Researcher: The surface this nanobody covers mixes helix, strand and loop, and it belongs to a non-specific serine/threonine protein kinase from Brassica. The chain shown may be only one domain of that protein.
Target sequence: MVRAKNARRKRDSNYENIEAVVKLKRYSYADVKKMTNSFAHVLGKGGYGTVYKGKLPDSSGQEIALKILKDPKENGEDFINELASMSIASHVNIVSLFGFCYEGSKRAIIYEFMPNGSLDKFISEDVSTKMDCKALYNIAVGVARGLDYLHNSCVSKIVHFDIKPQNILLDEDLCPKISDFGLAKLCKKNDSIISMLDARDRWLHCS
Starting nanobody: DVQLQASGGGSVQAGGSLRLSCVASQNIDDLHSMGWYRQVPGSQRERVALINGSVLLYAGSVEGRFTISRDNAKNSIYLQMNNLKPEDSAVYYCRAVLDGPYWGQGTQVTVSS

This is the structural model for those sequences.
């Protein structure tokens, strides 16, 4: 294969759009079954669907959380909002998106795995490990950094609209990451993937 | 930018003890968290212990034998390792988190049977 020098020179003007598309991978439902070991490990359930633990098929040891959305006629807008907003967000305090499944009625979003779960589990009165004020302050600072990024530094302004402890996930360091962008709004969109999903979603909802 | 200096590794017989130290270049109270990881050749680094505020987390394999602690005046954390087993042999790394992760150089711990 010819070296990438020539391709780099020709494509500088569209590089940001190309990078967004390259980072966001579409998976088949068969891939979803493989990644989740046939849905063997449930991480949680909510109004929008079920989250499963899994591994990427082409990454050694890369653990994932895979969210399968319920009824697409009830959650179609949430899927589009979450995919659109998270595909352009890249920050240490925002949960990373690895890819998605959009096949027939099947909708899934693939995220990095967050081994310490959601913040609400650490602030309940019935947990054995309570966070002190210093730990909660550290988490609040991280959430504030994530919000500042979404509002001021992301390529499009993103307003989340659903910030609550259930939507703050904790990584291996108890570092907070904002998740669950189903109600988010973009003030300025990157249309390369959104337009394709919008066209398909429009046809699915014509009834 | 956070610089970390780990020390205290060495060789010990099974059942013995070692204490690791890690000195940070800035006030550790300003860091999000600190902790200890270890790595055996051919494997990924694994978390051994974490400290964030008063929250302490341990790997199941070391719980009850290892204790993480902090001394803010010395900008240091420690790992007291008691009842050491050959399986504890590894390179131990100090880790701090602020705006991202920072690592110290490793210190070798070798436990002979």
């Amino acid at each position: 294969m010819v070296r990438a020098k020539n391709a780099r020179r020709k494509r500088d003007s569209n590089y940001e759009n190309i990078e967004a598309v390259v980072k966001l991978k579409r998976y088949s439902y068969a891939d979803v079954k493989k990644m989740t070991n046939s849905f063997a490990h449930v991480l949680g359930k909510g109004g929008y669907g079920t989250v499963y633990k899994g591994k990427l098929p082409d990454s050694s040891g890369q653990e994932i959380a895979l969210k399968i959305l319920k009824d697409p006629k009830e959650n179609g807008e949430d899927f589009i909002n979450e995919l659109a907003s998270m595909s352009i967000a890249s920050h240490v305090n925002i949960v990373s998106l690895f890819g998605f499944c959009y096949e027939g009625s099947k909708r899934a979003i693939i995220y990095e795995f967050m081994p310490n779960g959601s913040l609400d589990k650490f602030i309940s009165e019935d947990v054995s490990t309570k966070m002190d004020c210093k730990a909660l302050y550290n988490i609040a600072v991280g959430v504030a950094r994530g919000l500042d990024y979404l509002h001021n530094s992301c390529v499009s302004k993103i307003v989340h609209f659903d910030i609550k402890p259930q939507n703050i996930l904790l990584d291996e360091d108890l570092c907070p990451k904002i998740s669950d962008f189903g109600l988010a709004k973009l003030c300025k969109k990157n249309d390369s993937i959104i337009s394709m999903l919008d066209a398909r979603d429009r046809w699915l909802h014509c009834s | 930018d956070v610089q970390l200096q780990a020390s205290g590794g060495g060789s010990v017989q099974a059942g013995g003890s070692l204490r690791l130290s890690c000195v940070a270049s800035q006030n550790i109270d300003d860091l999000h968290s600190m902790g200890w990881y270890r790595q055996v050749p051919g494997s990924q680094r694994e978390r051994v212990a974490l400290i964030n505020g008063s929250v302490l987390l341990y790997a199941g394999s070391v719980e009850g034998r290892f204790t993480i602690s902090r001394d803010n005046a010395k900008n240091s954390i420690y790992l007291q390792m008691n009842n050491l087993k050959p399986e504890d042999s590894a390179v131990y790394y100090c880790r701090a988190v602020l705006d991202g992760p920072y690592w110290g150089q490793g210190t070798q711990v070798t436990v002979s049977s």

Researcher: Each chain is numbered sequentially from its own first residue. What does the binder meet on that surface?

Modeller: On the target, K134, A135, N138, I139 and R145 lie in helices, L174, C175 and P176 in strands, and S60, V92, M131, D132, E172 and D173 in loops. So there is a greasy patch around L174, with acidic residues at D132, E172 and D173. Nothing here has been measured: the structures and the effects on binding are all computed.

In the starting design, CDR1 brings D29, whose backbone hydrogen-bonds to K134, and H32, which packs on N138, L174 and C175 and also hydrogen-bonds there. CDR2 lays L50, V55 and L57 against L174, while N52 bonds to N138 and S54 to D132. In CDR3, R95 forms salt bridges with E172 and D173, V97 packs on D173, and the backbone of L98 bonds to R145. From the framework, Y37 and R47 hydrogen-bond to E172.

Researcher: Take S54L on the starting design, which is the current lead. S54 in CDR2 packs on D132 and hydrogen-bonds to it through both backbone and side chain. Would this replacement hurt how the binder sticks to the target?

Modeller: Yes, it's predicted to hurt, by a plain margin, so the starting design stays the lead. The model gives no dependable placement for L54, so its new contacts can't be read. A likely factor is polarity: leucine cannot form the side-chain hydrogen bond that serine makes to D132.

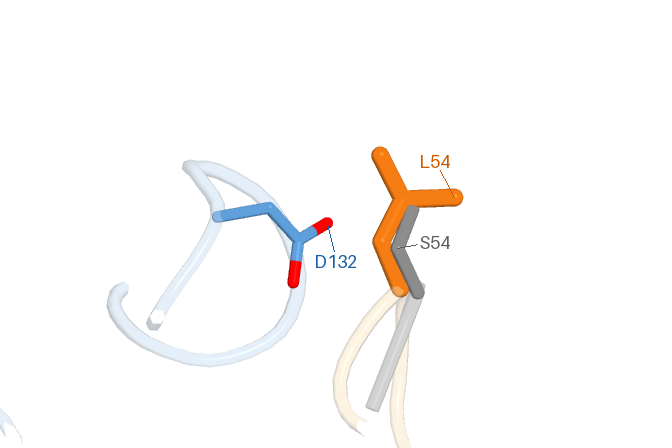
Close-up of S54L beside D132 of the target, with the old side chain in gray, the new one in orange and the target residue in blue. Only one of the repeated predictions is pictured each time, with dashes for its possible hydrogen bonds; a bond that most other predictions lack is treated as absent in the text.

Researcher: Suppose the current lead acquires N52L/G53A. Binder N52 hydrogen-bonds to N138, and its CDR2 neighbour G53 only just reaches D132, K134 and A135. Which direction would binding move?

Modeller: Downward, most likely, and the predicted drop is large. The lead is unchanged. The interface is not modelled with confidence, so nothing can be said about what the new side chains touch. Leucine can't hydrogen-bond to N138 as asparagine does, which may contribute, but the two replacements come together and their shares can't be separated.

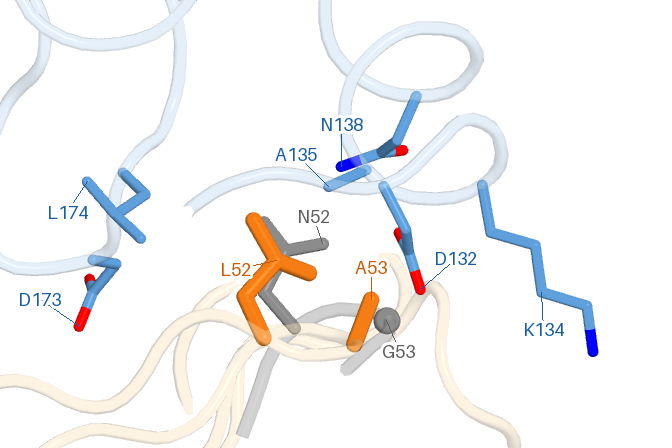
Close-up of N52L/G53A, with target residues D132, K134, A135, N138, D173 and L174.

Researcher: Back to position 54, where serine still holds D132 by packing and by backbone and side-chain hydrogen bonds. Does S54V give the target a stronger partner than the current lead?

Modeller: No, a weaker one, and by a wide predicted margin. The starting design remains the lead. Again the model commits to no clear pose. Valine, like leucine, has no polar group to replace serine's side-chain bond to D132. Why valine is predicted to fare so much worse than leucine, the contacts don't show.

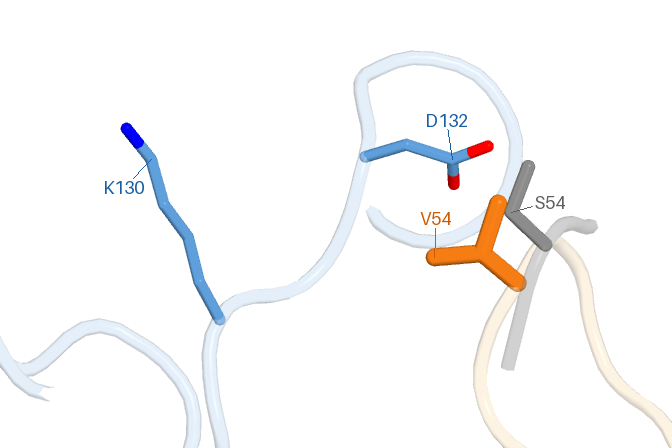
Close-up of S54V, with target residues K130 and D132.

Researcher: Claim: the S54L/R95K variant and the current lead bind the target about equally. S54 has the D132 contacts already described, and R95 in CDR3 makes salt bridges with both E172 and D173. True or false?

Modeller: False; the variant is predicted to bind better, and it becomes the current lead. L54 keeps the backbone hydrogen bond to D132 and packs on it. K95 packs on D173 and keeps a salt bridge there, but no longer pairs with E172. N52, itself unchanged, now also packs on A135. Lysine retains the positive charge that suits D173. Since S54L alone is predicted to weaken the starting design, the gain depends on having lysine at 95. R95K has no trial of its own, so whether the leucine adds anything is open.

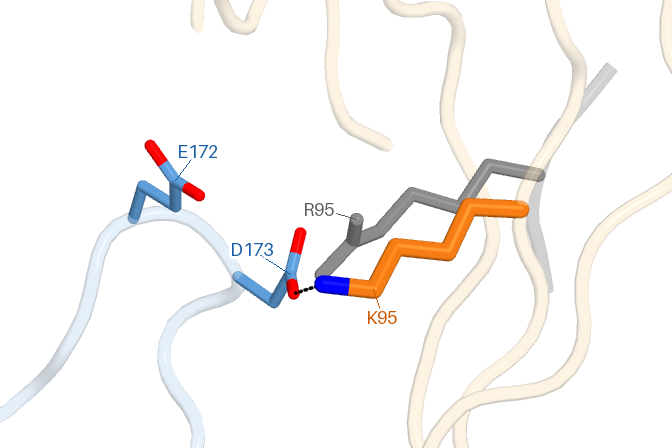
Close-up of R95K, with target residues E172 and D173.

Researcher: Next is L50R/V55A, both in CDR2. L50 packs on D173 and L174, and V55 on M131 and L174. Would that pair hurt how this binder sticks to the target?

Modeller: Yes, the prediction is that it hurts badly, and the lead stays as it was. No trustworthy pose comes with it. One plausible reason is that arginine puts a large charged group where a greasy one rested against L174, while alanine offers less surface than valine. This design alone can't say which change matters more.

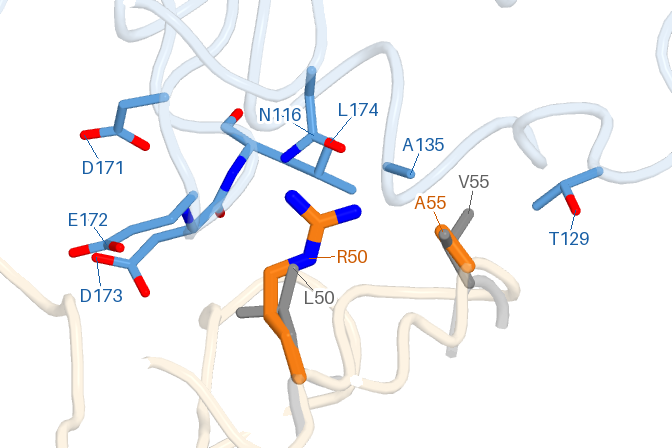
Close-up of L50R/V55A laid onto the earlier design's pose, with target residues N116, T129, A135, D171, E172, D173 and L174.

Researcher: In a hypothetical where the current lead acquires D29W, which direction would binding move? D29 in CDR1 touches K134 only through a backbone hydrogen bond.

Modeller: Upward, most likely, and this design is carried forward as the current lead. The backbone hydrogen bond to K134 survives, and W29 now packs on K134 as well. The probable benefit is size: a broad aromatic ring covers part of the lysine that the short aspartate side chain left untouched.

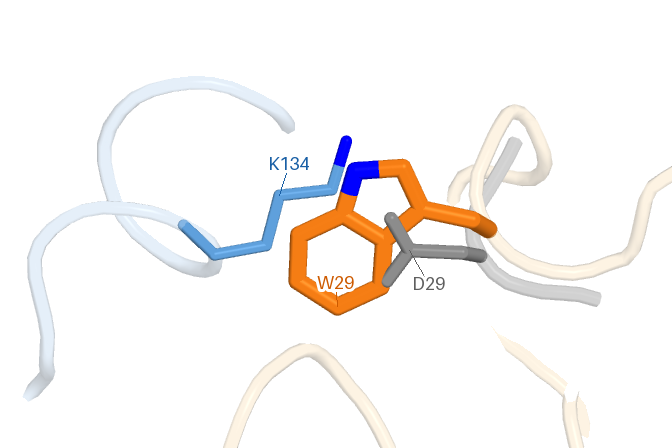
Close-up of D29W, with target residue K134.

Researcher: Does L50V make a stronger partner for the target than the current lead? L50 packs on D173 and L174.

Modeller: No, an equivalent one, as far as the predictions can tell, so the lead keeps its leucine. V50 still packs on D173 but loses L174. Nearby, H32 gains packing on I139 and gives up its hydrogen bond to the backbone of D173. Valine is smaller but just as nonpolar, which may be why so little changes.

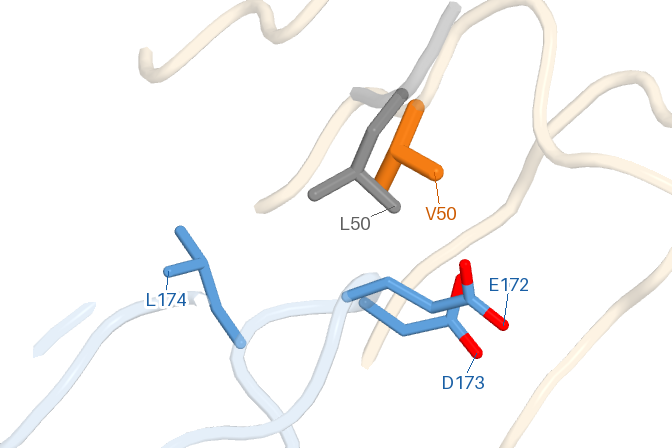
Close-up of L50V, with target residues E172, D173 and L174.

Researcher: Claim: the N52K/G53N variant and the current lead bind about equally. N52 now packs on A135 and hydrogen-bonds to N138, and G53 lies at the edge of D132, K134, A135 and N138. True or false?

Modeller: False; the variant is expected to bind far worse, and it is not carried forward. The modelled interface is too uncertain to yield new contacts. Both replacements add bulk, and lysine also adds a positive charge to a surface that includes K134, so either could be at fault. As with N52L/G53A, both positions change at once.

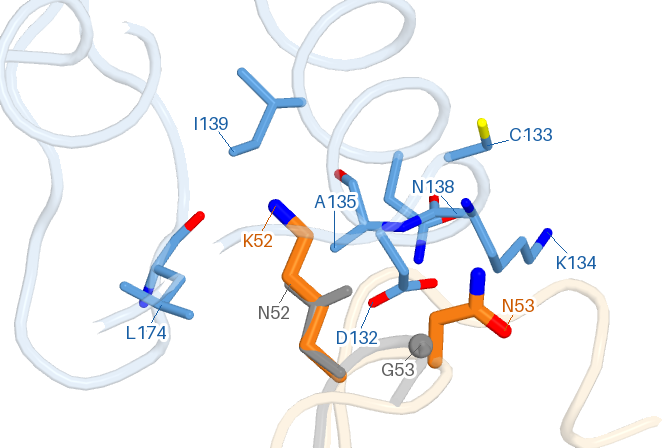
Close-up of N52K/G53N laid onto the earlier design's pose, with target residues D132, C133, K134, A135, N138, I139 and L174.

Researcher: Consider N52T alone, with N52 still packing on A135 and bonding to N138. Would it hurt how the binder sticks to the target?

Modeller: No, it should help, actually, and the predicted gain makes this the current lead. T52 keeps the hydrogen bond to N138 and trades the A135 packing for packing on L174. V55 loses its own contact with L174. Threonine carries both a hydroxyl and a methyl group, which plausibly suits a spot between polar N138 and greasy L174.

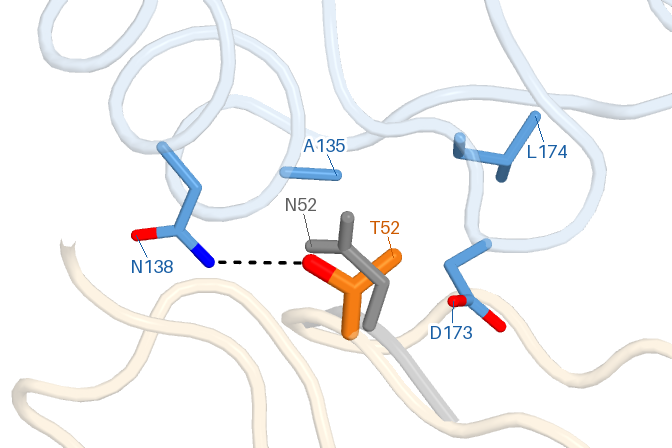
Close-up of N52T, with target residues A135, N138, D173 and L174.

Researcher: If the current lead acquires T52F/L54G, which way does binding move? T52 bonds to N138 and packs on L174, while L54 packs on D132 and holds it with a backbone hydrogen bond.

Modeller: Downward, most likely, by a plain margin, so the lead stands. F52 packs widely, on M131, A135, N138, I139 and L174, but its hydrogen bond to N138 is gone. G54 keeps the backbone bond to D132 and loses the packing. The added greasy contact evidently doesn't make up for the rest. Phenylalanine cannot hydrogen-bond through its side chain and glycine has none to pack with, so either loss could be responsible.

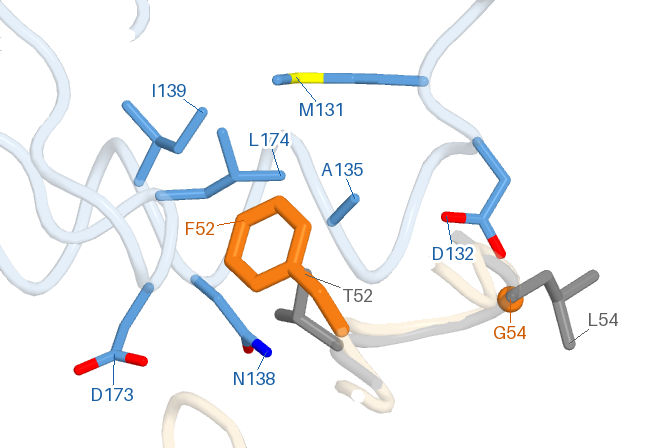
Close-up of T52F/L54G, with target residues M131, D132, A135, N138, I139, D173 and L174.

Researcher: Is H32F a stronger partner for the target than the current lead? H32 in CDR1 packs on N138 and C175, bonds to N138 through its backbone, and reaches the backbone of L174 with a side-chain hydrogen bond.

Modeller: No, a much weaker one, by prediction, and histidine stays. F32 keeps the backbone bond to N138 and packs on N138, I139, L174, C175 and P176. What disappears is the side-chain hydrogen bond to L174. Phenylalanine is aromatic like histidine but cannot make that bond, and this is the likeliest cause the contacts offer.

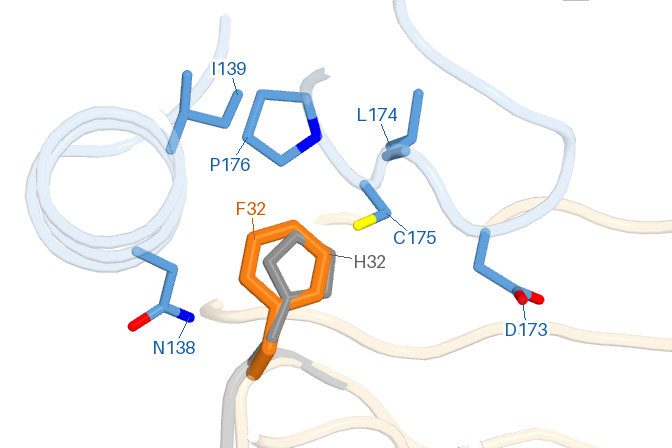
Close-up of H32F, with target residues N138, I139, D173, L174, C175 and P176.

Researcher: Claim: the L50R variant and the current lead bind the target about equally. Here L50, packed on D173 and L174, is the only residue replaced. True or false?

Modeller: False; the variant is predicted to bind far worse, and the lead is kept. No reliable pose emerges. The arginine is therefore enough to cause a large predicted loss without V55A. Having acidic D173 nearby doesn't rescue it, probably because a bulky charged side chain is a poor substitute for leucine against L174.

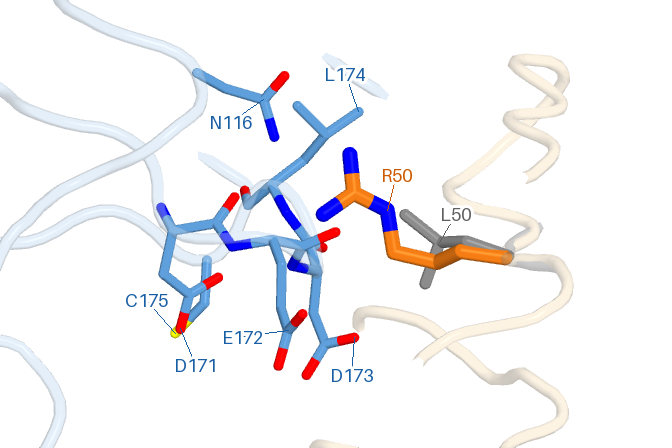
Close-up of L50R laid onto the earlier design's pose, with target residues N116, D171, E172, D173, L174 and C175.

Researcher: L31, next to H32 in CDR1, makes only marginal contact with N138. Would L31N hurt how the binder sticks to the target?

Modeller: Yes, it's predicted to hurt, and severely, so L31 remains in the lead. The model is unsure how the variant sits. Asparagine is polar where leucine is greasy, but so slight a contact doesn't explain so large a loss.

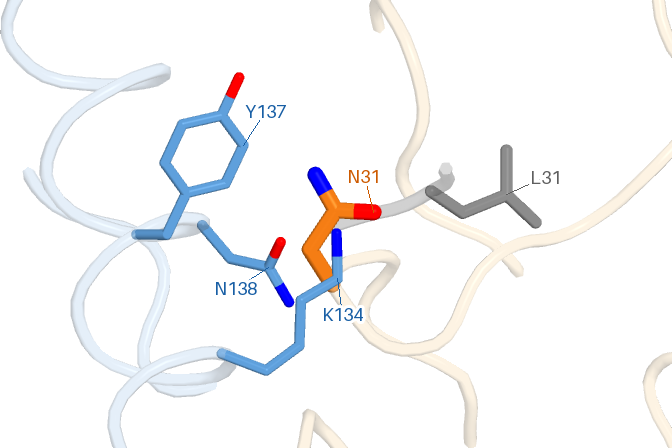
Close-up of L31N laid onto the earlier design's pose, with target residues K134, Y137 and N138.

Researcher: Suppose the current lead acquires L54M. L54 packs on D132 and bonds to it through its backbone. Which direction would binding move?

Modeller: Probably nowhere; the prediction stays flat, and the lead keeps leucine. M54 makes the same contacts, packing on D132 and holding it with the backbone hydrogen bond. The two side chains are similar in size and both nonpolar, which fits the result.

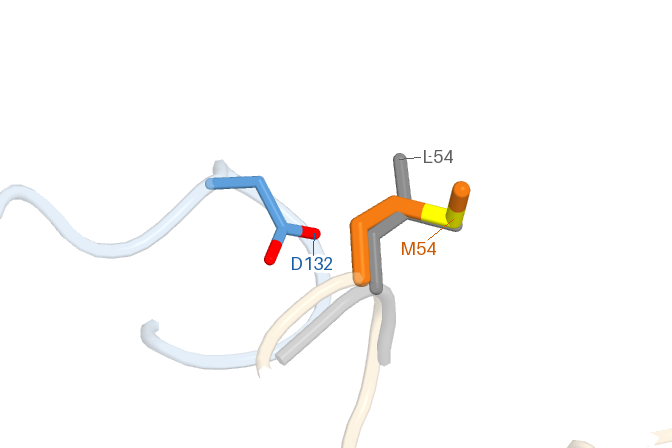
Close-up of L54M, with target residue D132.

Researcher: Does K95G/V97M, in CDR3, give the target a stronger partner than the current lead? K95 packs on D173 and forms a salt bridge with it, and V97 packs on D173 too.

Modeller: No, a far weaker one is predicted, and the lead is unchanged. The pose is too doubtful to show what replaces the old contacts. Glycine has no side chain, so it cannot form the salt bridge to D173, and that probably costs something. V97M comes along with it, so its own effect is unknown.

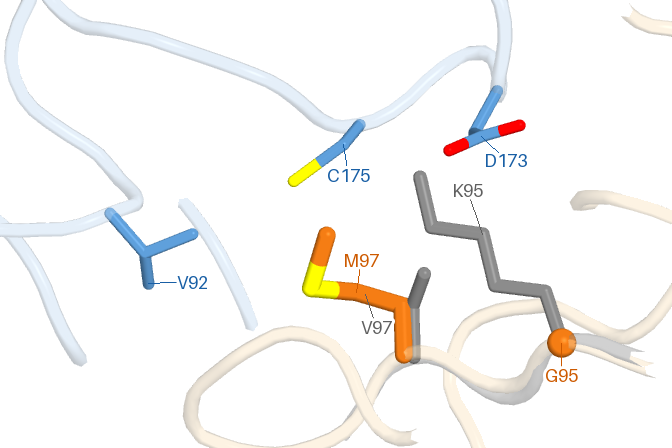
Close-up of K95G/V97M laid onto the earlier design's pose, with target residues V92, D173 and C175.

Researcher: Which design stands as the overall best?

Modeller: The one carrying D29W/N52T/S54L/R95K, predicted to bind far better than the starting design, with a confidently modelled interface.
Best design: DVQLQASGGGSVQAGGSLRLSCVASQNIWDLHSMGWYRQVPGSQRERVALITGLVLLYAGSVEGRFTISRDNAKNSIYLQMNNLKPEDSAVYYCKAVLDGPYWGQGTQVTVSS

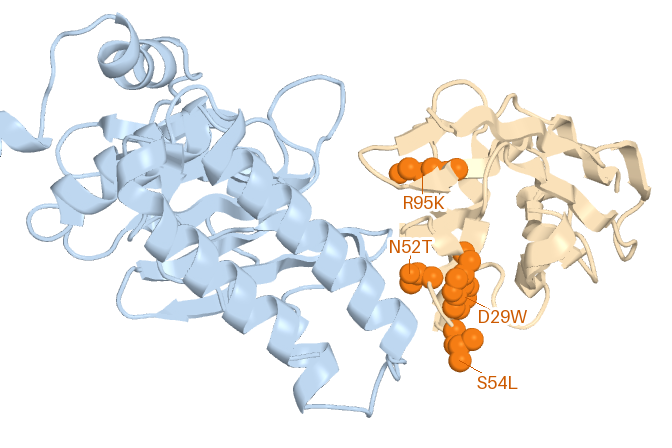
The whole final complex, with the target in pale blue, the binder in pale orange and the side chains that differ from the start as orange spheres.

Researcher: So what does this target want from a binder?

Modeller: Around L174, the predictions favor a modest nonpolar side chain at position 50, leucine or valine, and disfavor arginine. At 32 they favor histidine, which hydrogen-bonds to the strand backbone; phenylalanine packs more widely and still loses. At 52 they favor a small side chain that bonds to N138 and also touches L174, as threonine does. Leucine, lysine and phenylalanine there all come with weaker predictions, though always alongside a second change.

Toward K134, a large aromatic at 29 is favored. Facing D173, a positive charge at 95 looks valuable, with lysine in the best design, but glycine was only tried together with V97M. At 54, leucine and methionine are equivalent once lysine is at 95, whereas leucine or valine beside R95 is predicted to weaken binding.

L31 is best left alone, though the reason is unclear. Keeping G53 is the cautious choice, since it was never changed by itself. The broader lesson is that extra greasy contact does not make up for a lost hydrogen bond at 32, and may not at 52.